# Designing a minibinder for a MerR family transcriptional regulator

The target was a MerR family transcriptional regulator from Nitrobacteraceae, or possibly one domain of it.

Target sequence: MQIGELARRFDVAPSKIRFLEDEGLVQPVRRTQAGYREYDESSADALSMILQAQSLGFTLDEIKGALAETKRHGLRHDYLIGQIARKLSELDRHIAQAQELRARLVCASKELKTRMKNGAKCDTRPAAPPPIRTNKPRPPQRGHRRIPAIAG

Starting binder sequence: GLSETQRQLAGFYIVFGAPYARLIVARMEAATDPATLERLNRVFQTTLEQHERFLKASGDSPEAIAATRAAMREIERDYRRVYRRKRAAL

The two are predicted to dock like this:
Amino acid sequence: MQIGELARRFDVAPSKIRFLEDEGLVQPVRRTQAGYREYDESSADALSMILQAQSLGFTLDEIKGALAETKRHGLRHDYLIGQIARKLSELDRHIAQAQELRARLVCASKELKTRMKNGAKCDTRPAAPPPIRTNKPRPPQRGHRRIPAIAG
Amino acid sequence: GLSETQRQLAGFYIVFGAPYARLIVARMEAATDPATLERLNRVFQTTLEQHERFLKASGDSPEAIAATRAAMREIERDYRRVYRRKRAAL
């Protein structure tokens, strides 16, 4: 099949497939005499695996590492379990950070409501919002983890 | 069957297939236009077909295979309910 058919089958832009090809993750099986790339079911299976892993928050570097490990040692279920556990720990850290930020905003909101209730009577008690870190936590990097091709 | 490369990747498809199918259903729920809904429908059907093909070739125990199929059948029932409702609404 050519790139257009492959792209439609998995609902991705052809540019996504070319990008993954440049990364060495998806390969055409040959070129036609006119120079068009030709893909087979092996190409489609590789593309599908990459899209599924990315949709679950795995980066291209993590996927490349898993493929290299599988090529070197064969598929190992303990390796996949470990990779999933690591991703879960990353998500737990992000959730905890978001919960901490939420708690700080609740505190700030209560302080502001207290100031409103007392009016402007020069209350100089610190409106102690949570300490602001010198480097703010980055928002979850959804754009870099999710490749839009699966979403549509 | 499967090529040697496809057999080596079968575990990946079995592990990720059900969570990925759940994600597609969630995206169908969020769809705001018919074209997006129909694209997601095609991706879901492809995912089911690939998952079953790799499951048959997995070499897993009959109990593991049955459990994986049951999980995917539950997701497929959810998918049909969501797809029908969204198609009627969009």

All structures and effects on binding described here were inferred by computation, and none was observed in an experiment.

## Around target Ser55 and Asp11

The first candidate combined G11P and Y20F in the binder's first helix, and predicted binding was essentially unchanged. Gly11 had only grazed target Leu75 and Leu80, whereas the proline rested against target His77. Phe20 lay against target Gln52 and Ser55 just as the tyrosine had, suggesting that the ring mattered more than its hydroxyl, although the paired replacements could have offset each other. The starting design remained the reference against which candidates were compared.

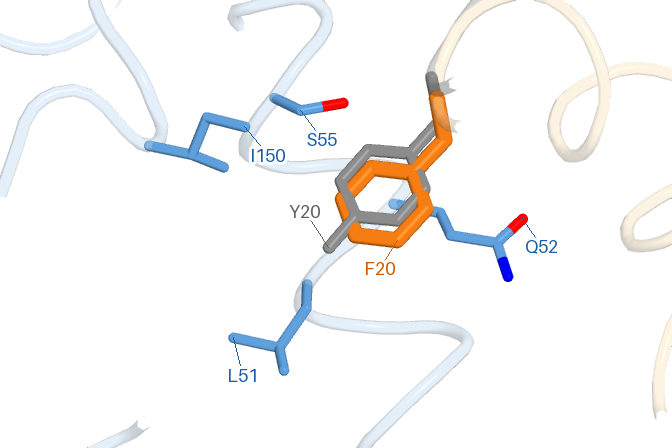
Y20F is shown near target Leu51, Gln52, Ser55 and Ile150, with the old side chain gray, the new one orange and target residues blue. Each close-up shows one of several predicted models, with close polar atoms joined by dashes; the discussion ignores those that don't recur across predictions.

R27L, farther along the same helix, was computed to be strongly unfavorable. Arg27 had made no persistent contact with the target, yet with leucine in its place the binder could not be positioned reliably. The contacts did not explain this result, and the arginine was retained.

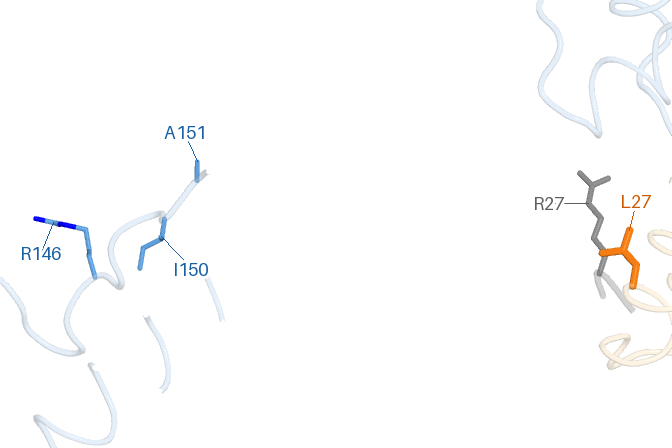
R27L is shown with target Arg146, Ile150 and Ala151.

In the second helix, R39F was predicted to destabilize the complex severely. Arg39 had leaned against Asp11 in a target loop and formed a salt bridge with it, while the candidate yielded no trustworthy binding arrangement. A phenyl ring cannot supply the positive charge that complements a carboxylate, which probably contributed to the loss. Arg39 stayed.

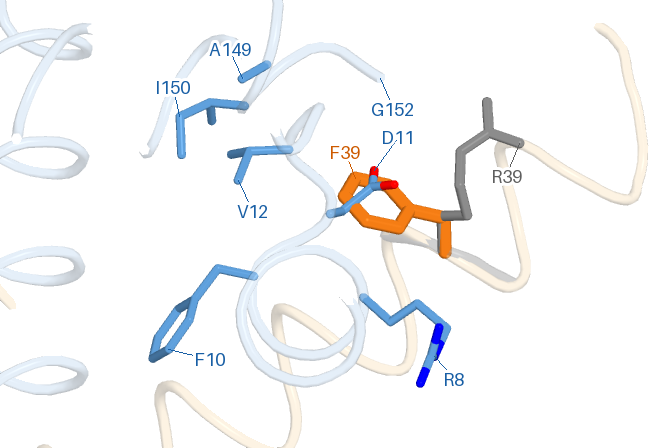
R39F, overlaid on the pose of the reference, is shown near target Arg8, Phe10, Asp11 and Val12.

The replacement P19A in the first helix was disfavored by the calculation. The ring of Pro19 had packed against target Leu56, which the smaller alanine scarcely reached. Alanine usually suits a helix better than proline does, but here the nonpolar contact, or the local shape imposed by proline, appeared to matter more. The reference was kept.

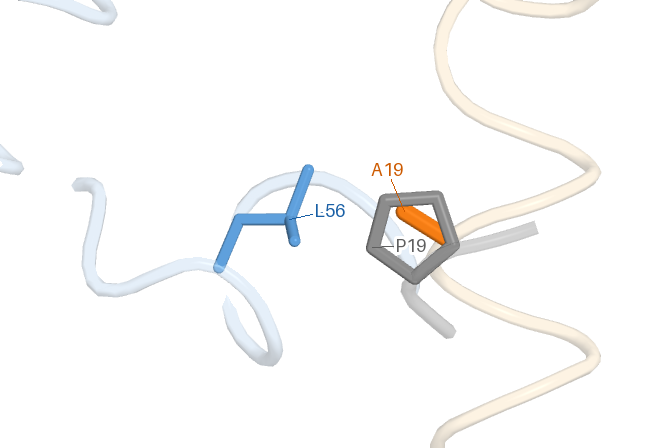
P19A is shown beside target Leu56.

## The first helix and target Leu75 and Leu80

The next candidate paired G11P with L23Q, both in the first helix, and predicted binding was improved. Pro11 again met target His77, while Gln23, like the leucine before it, only brushed target Ser55. Binder Phe12 moved from target Ala66 and Leu80 toward Gln52 and Ala53, and binder Arg27 gained a salt bridge to target Asp11.

The benefit may have come from this resettling of the interface. G11P had brought no net gain alongside Y20F, but neither G11P nor L23Q was tested alone, so the credit could not be divided. Both were carried forward in the new reference.

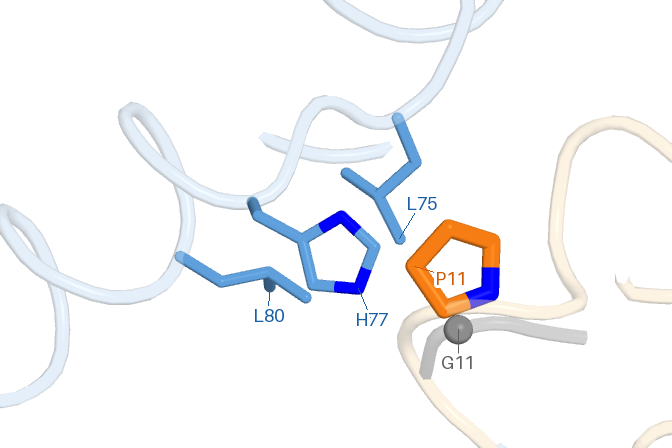
G11P is shown with target Leu75, His77 and Leu80.

With F12M and V15M together in the first helix, predicted binding stayed about level. Phe12 had contacted target Met49, Gln52 and Ala53, whereas Met12 lay against Ala66 and Leu80. The longer Met15 packed onto target Ile84, which valine had hardly reached, but binder Phe16 lost its own contact with Ile84 and binder Leu9 left target Met49. The flexible methionines seemed to redistribute hydrophobic packing without improving it, and neither was adopted.

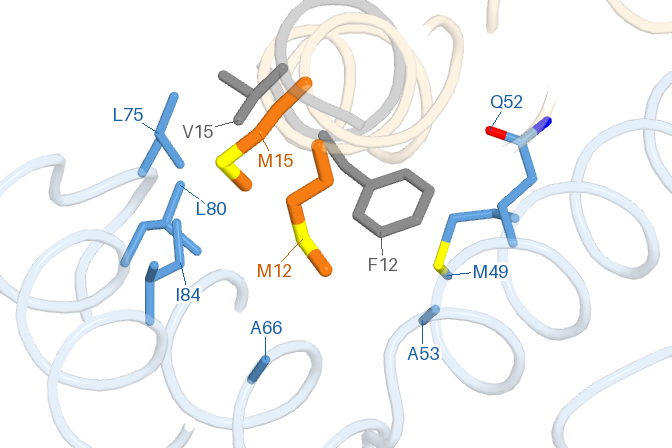
F12M and V15M are shown among target Met49, Gln52, Ala53, Ala66, Leu75, Leu80 and Ile84.

## Polar and aromatic contacts on both helices

R53Q and F54Y, neighbors in the second helix, were jointly expected to reduce affinity. Arg53 had formed a salt bridge with target Asp45, but Gln53 found no lasting partner. Tyr54 preserved the phenylalanine's packing on Asp45 and added a hydrogen bond to it, while binder Gln50 lost a hydrogen bond to target Gln52. The new neutral bond may have been poor compensation for a charge pair, though the two replacements were not separated. Neither was kept.

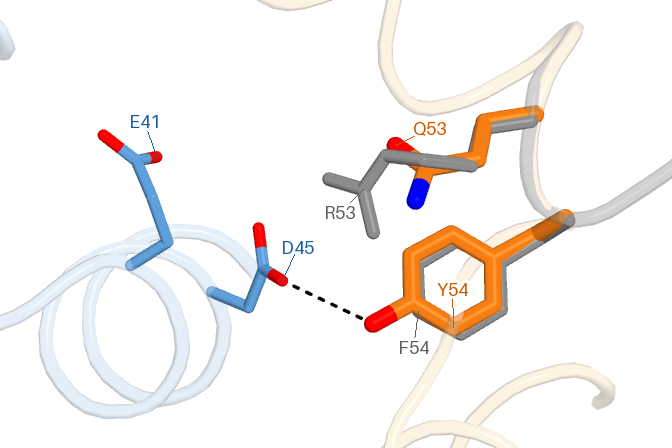
R53Q and F54Y are shown with target Glu41 and Asp45.

The calculation strongly disfavored Y20Q in the first helix. Tyr20 had covered both Gln52 and Ser55 of the target, but glutamine reached only Gln52. The salt bridge from binder Arg27 to target Asp11 also disappeared, as did the packing of binder Val43 on target Phe10. Since phenylalanine had been tolerated here, a broad, flat ring seemed necessary to seat this part of the binder. Tyr20 was retained.

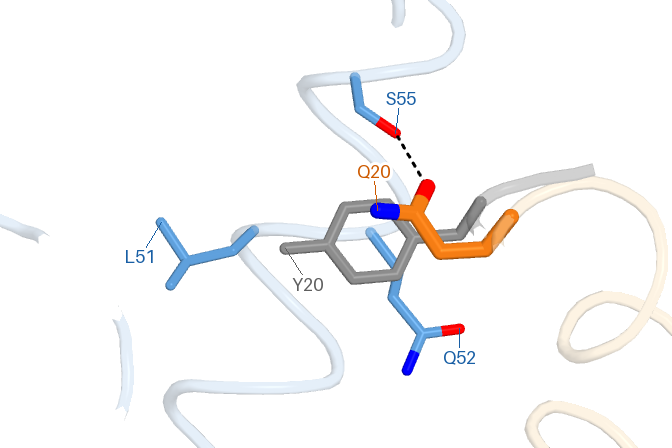
Y20Q is shown with target Leu51, Gln52 and Ser55.

Q50N shortened a side chain of the second helix by one methylene group, and predicted binding was sharply reduced. Gln50 had hydrogen-bonded to target Asp45, Ser48 and Gln52, whereas asparagine made only a glancing contact with Ser48. Both residues end in an amide, so reach was the likely difference: a hydrogen-bonding group helps only when it is held at the right distance and angle. The reference kept its glutamine.

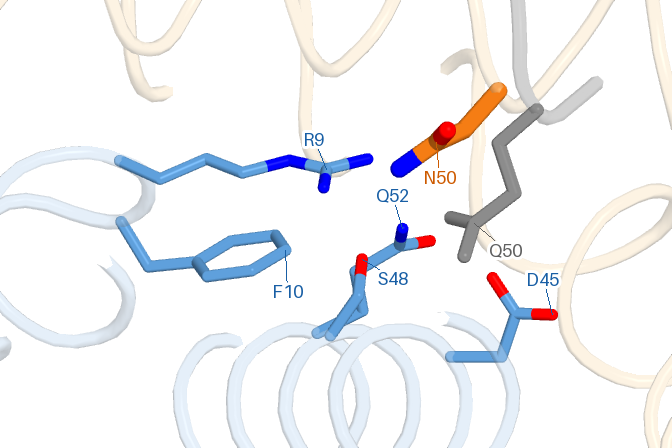
Q50N is shown among target Arg9, Phe10, Asp45, Ser48 and Gln52.

A candidate carrying F12I in the first helix and R39E in the second was computed to be unfavorable. Ile12 maintained contact with target Met49 but exchanged Gln52 and Ala53 for Leu75 and Leu80. Glu39 still lay against target Asp11, now placing a negative charge beside another where there had been a salt bridge. Repulsion was a plausible cause, consistent with R39F in pointing to a need for positive charge, but the isoleucine's share was unknown. Both replacements were set aside.

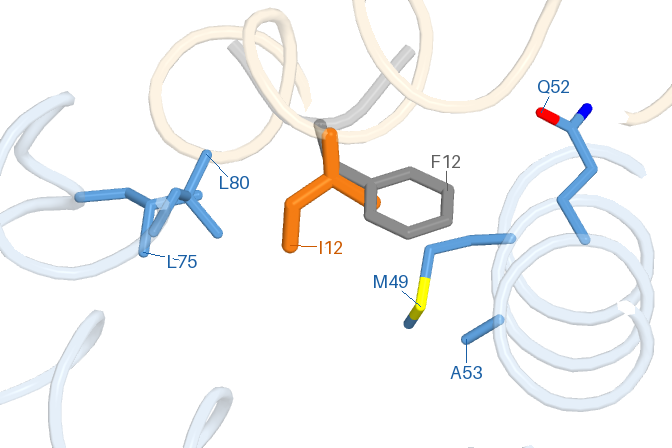
F12I is shown with target Met49, Gln52, Ala53, Leu75 and Leu80.

Combining F12W in the first helix with Q50D in the second was predicted to destabilize the complex. The large indole of Trp12 spread across target Met49, Ala66, Leu75 and Leu80, leaving Gln52 and Ala53. Asp50 lost the glutamine's hydrogen bonds and brought its charge close to target Asp45. As with Q50N, a short side chain at position 50 may have been the liability, so this candidate said little about tryptophan itself. The reference was unchanged.

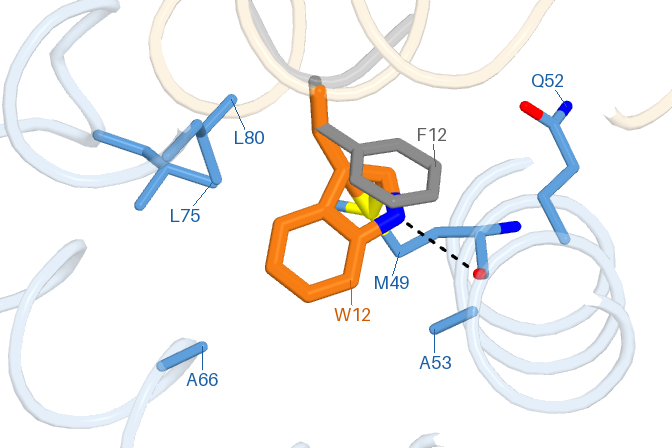
F12W is shown among target Met49, Gln52, Ala53, Ala66, Leu75 and Leu80.

## The target-facing side of the first helix

The single replacement Y13M was expected to enhance affinity. Tyr13 had packed on target Asp45 and Met49 and hydrogen-bonded to the Asp45 backbone, and of these contacts methionine kept only the one with Met49. Nearby, however, binder Leu9 settled onto target Asp45 and Ala46, and binder Pro11 onto target Leu75, while Phe12 and Phe16 of the binder gave up some packing. A slimmer, more flexible side chain may have let the helix seat better, outweighing the lost hydrogen bond. This candidate became the reference.

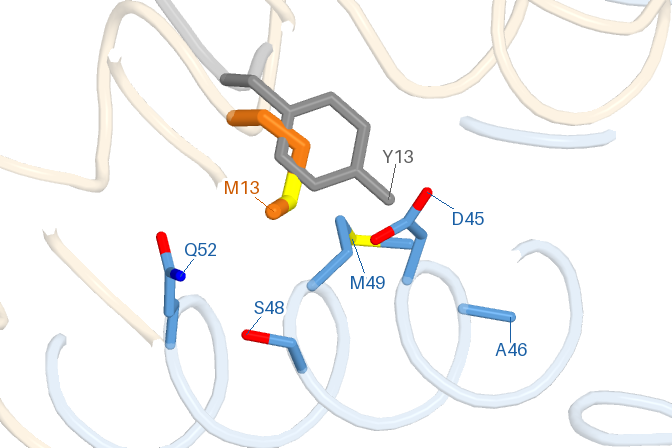
Y13M is shown with target Asp45, Ala46, Ser48, Met49 and Gln52.

Near the start of the helix, Q6M was computed to be unfavorable. Gln6 had rested on target Ser42 and hydrogen-bonded to Asp45, whereas methionine merely lay against Asp45. Binder Leu9 also lost contact with target Ala46. The two side chains are similar in size, but methionine cannot donate a hydrogen bond to a carboxylate, which probably made it the poorer partner. Gln6 was retained.

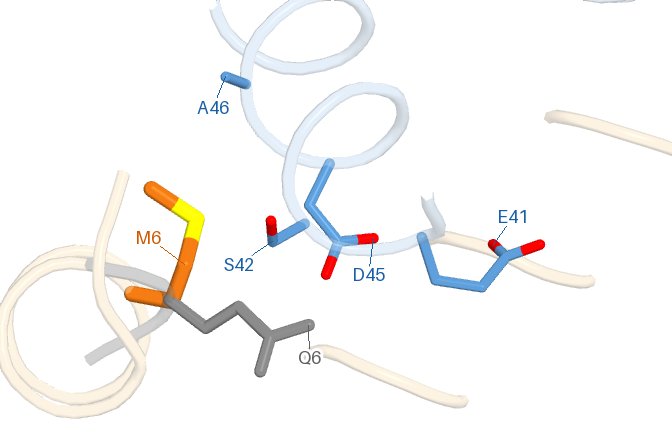
Q6M is shown with target Glu41, Ser42, Asp45 and Ala46.

Predicted binding was reduced by P11K. Pro11 had packed against Leu75 in a target loop, but lysine made little contact there. Binder Gln8 picked up contacts with target Gly74 and Leu75, while binder Gln6 lost its hold on target Ser42 and Asp45. A compact, nonpolar ring apparently suited this spot better than a long, charged chain, perhaps also by shaping the start of the helix. The proline stayed.

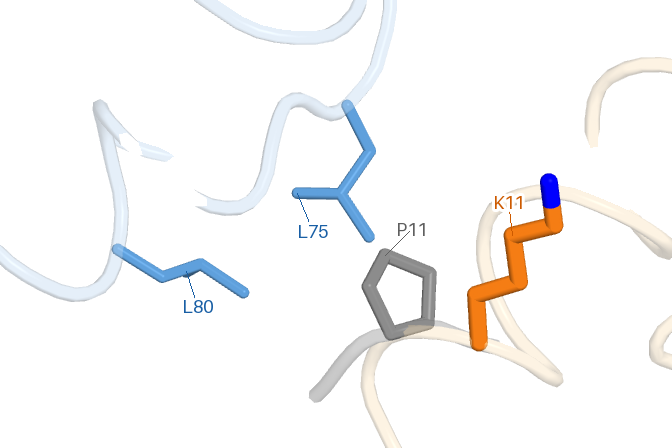
P11K is shown beside target Leu75 and Leu80.

Y20I was expected to reduce affinity substantially. Isoleucine touched target Gln52 and Leu56 instead of Gln52 and Ser55, and the binder shifted on the target. Binder Thr5 gained contacts with target Leu67 and Thr70, but the hydrogen bond from binder Gln6 to target Asp45 was lost. Taken with the phenylalanine and glutamine candidates, this suggested that position 20 needed an aromatic shape, and that hydrophobicity alone was insufficient. The replacement was not adopted.

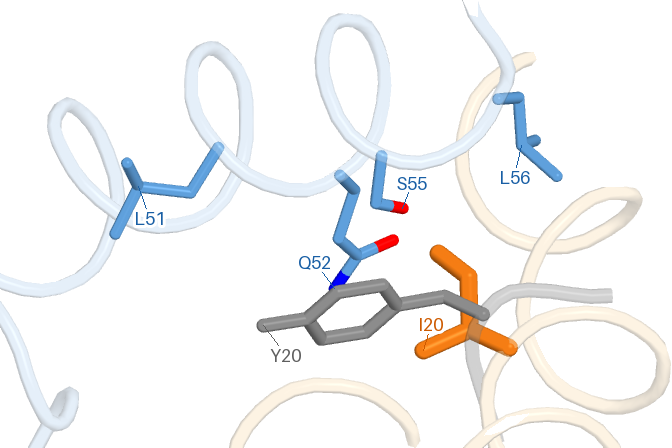
Y20I is shown with target Leu51, Gln52, Ser55 and Leu56.

## The resulting design

The best design was the reference carrying G11P, Y13M and L23Q. Its predicted binding was greatly improved over that of the starting design, and its interface was modelled with confidence. In this model, binder Gln23 also formed a hydrogen bond with target Ser55.

Final binder sequence: GLSETQRQLAPFMIVFGAPYARQIVARMEAATDPATLERLNRVFQTTLEQHERFLKASGDSPEAIAATRAAMREIERDYRRVYRRKRAAL

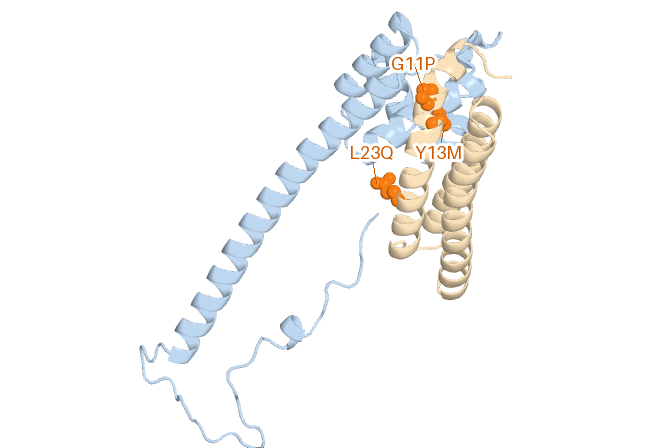
The whole final complex is shown with the target pale blue, the binder pale orange and the side chains that differ from the start as orange spheres.

## What the target wants from a binder

The predictions favored a largely nonpolar first helix laid over target Met49, Ala53, Leu56, Phe58, Ala66, Leu75 and Leu80. Binder Leu9, Pro11, Phe12, Met13, Phe16 and Pro19 supplied this surface. Methionine was preferred to tyrosine at position 13, and proline to lysine at 11 and to alanine at 19. Position 20 called for an aromatic ring across target Gln52 and Ser55, while the preference at position 12 was less certain because it was never varied alone.

Around that surface, the calculations favored polar side chains with sufficient reach. Gln6, Gln50 and Arg53 of the binder engaged target Asp45, and Arg27 and Arg39 paired with target Asp11. Binder Val43 and Thr46 added packing on target Phe10, although they were not varied. The changes to avoid, according to the predictions, were removing these arginines, replacing Gln6 with a nonpolar residue, shortening Gln50, giving up the ring at position 20 and, probably, placing an acidic side chain beside either aspartate.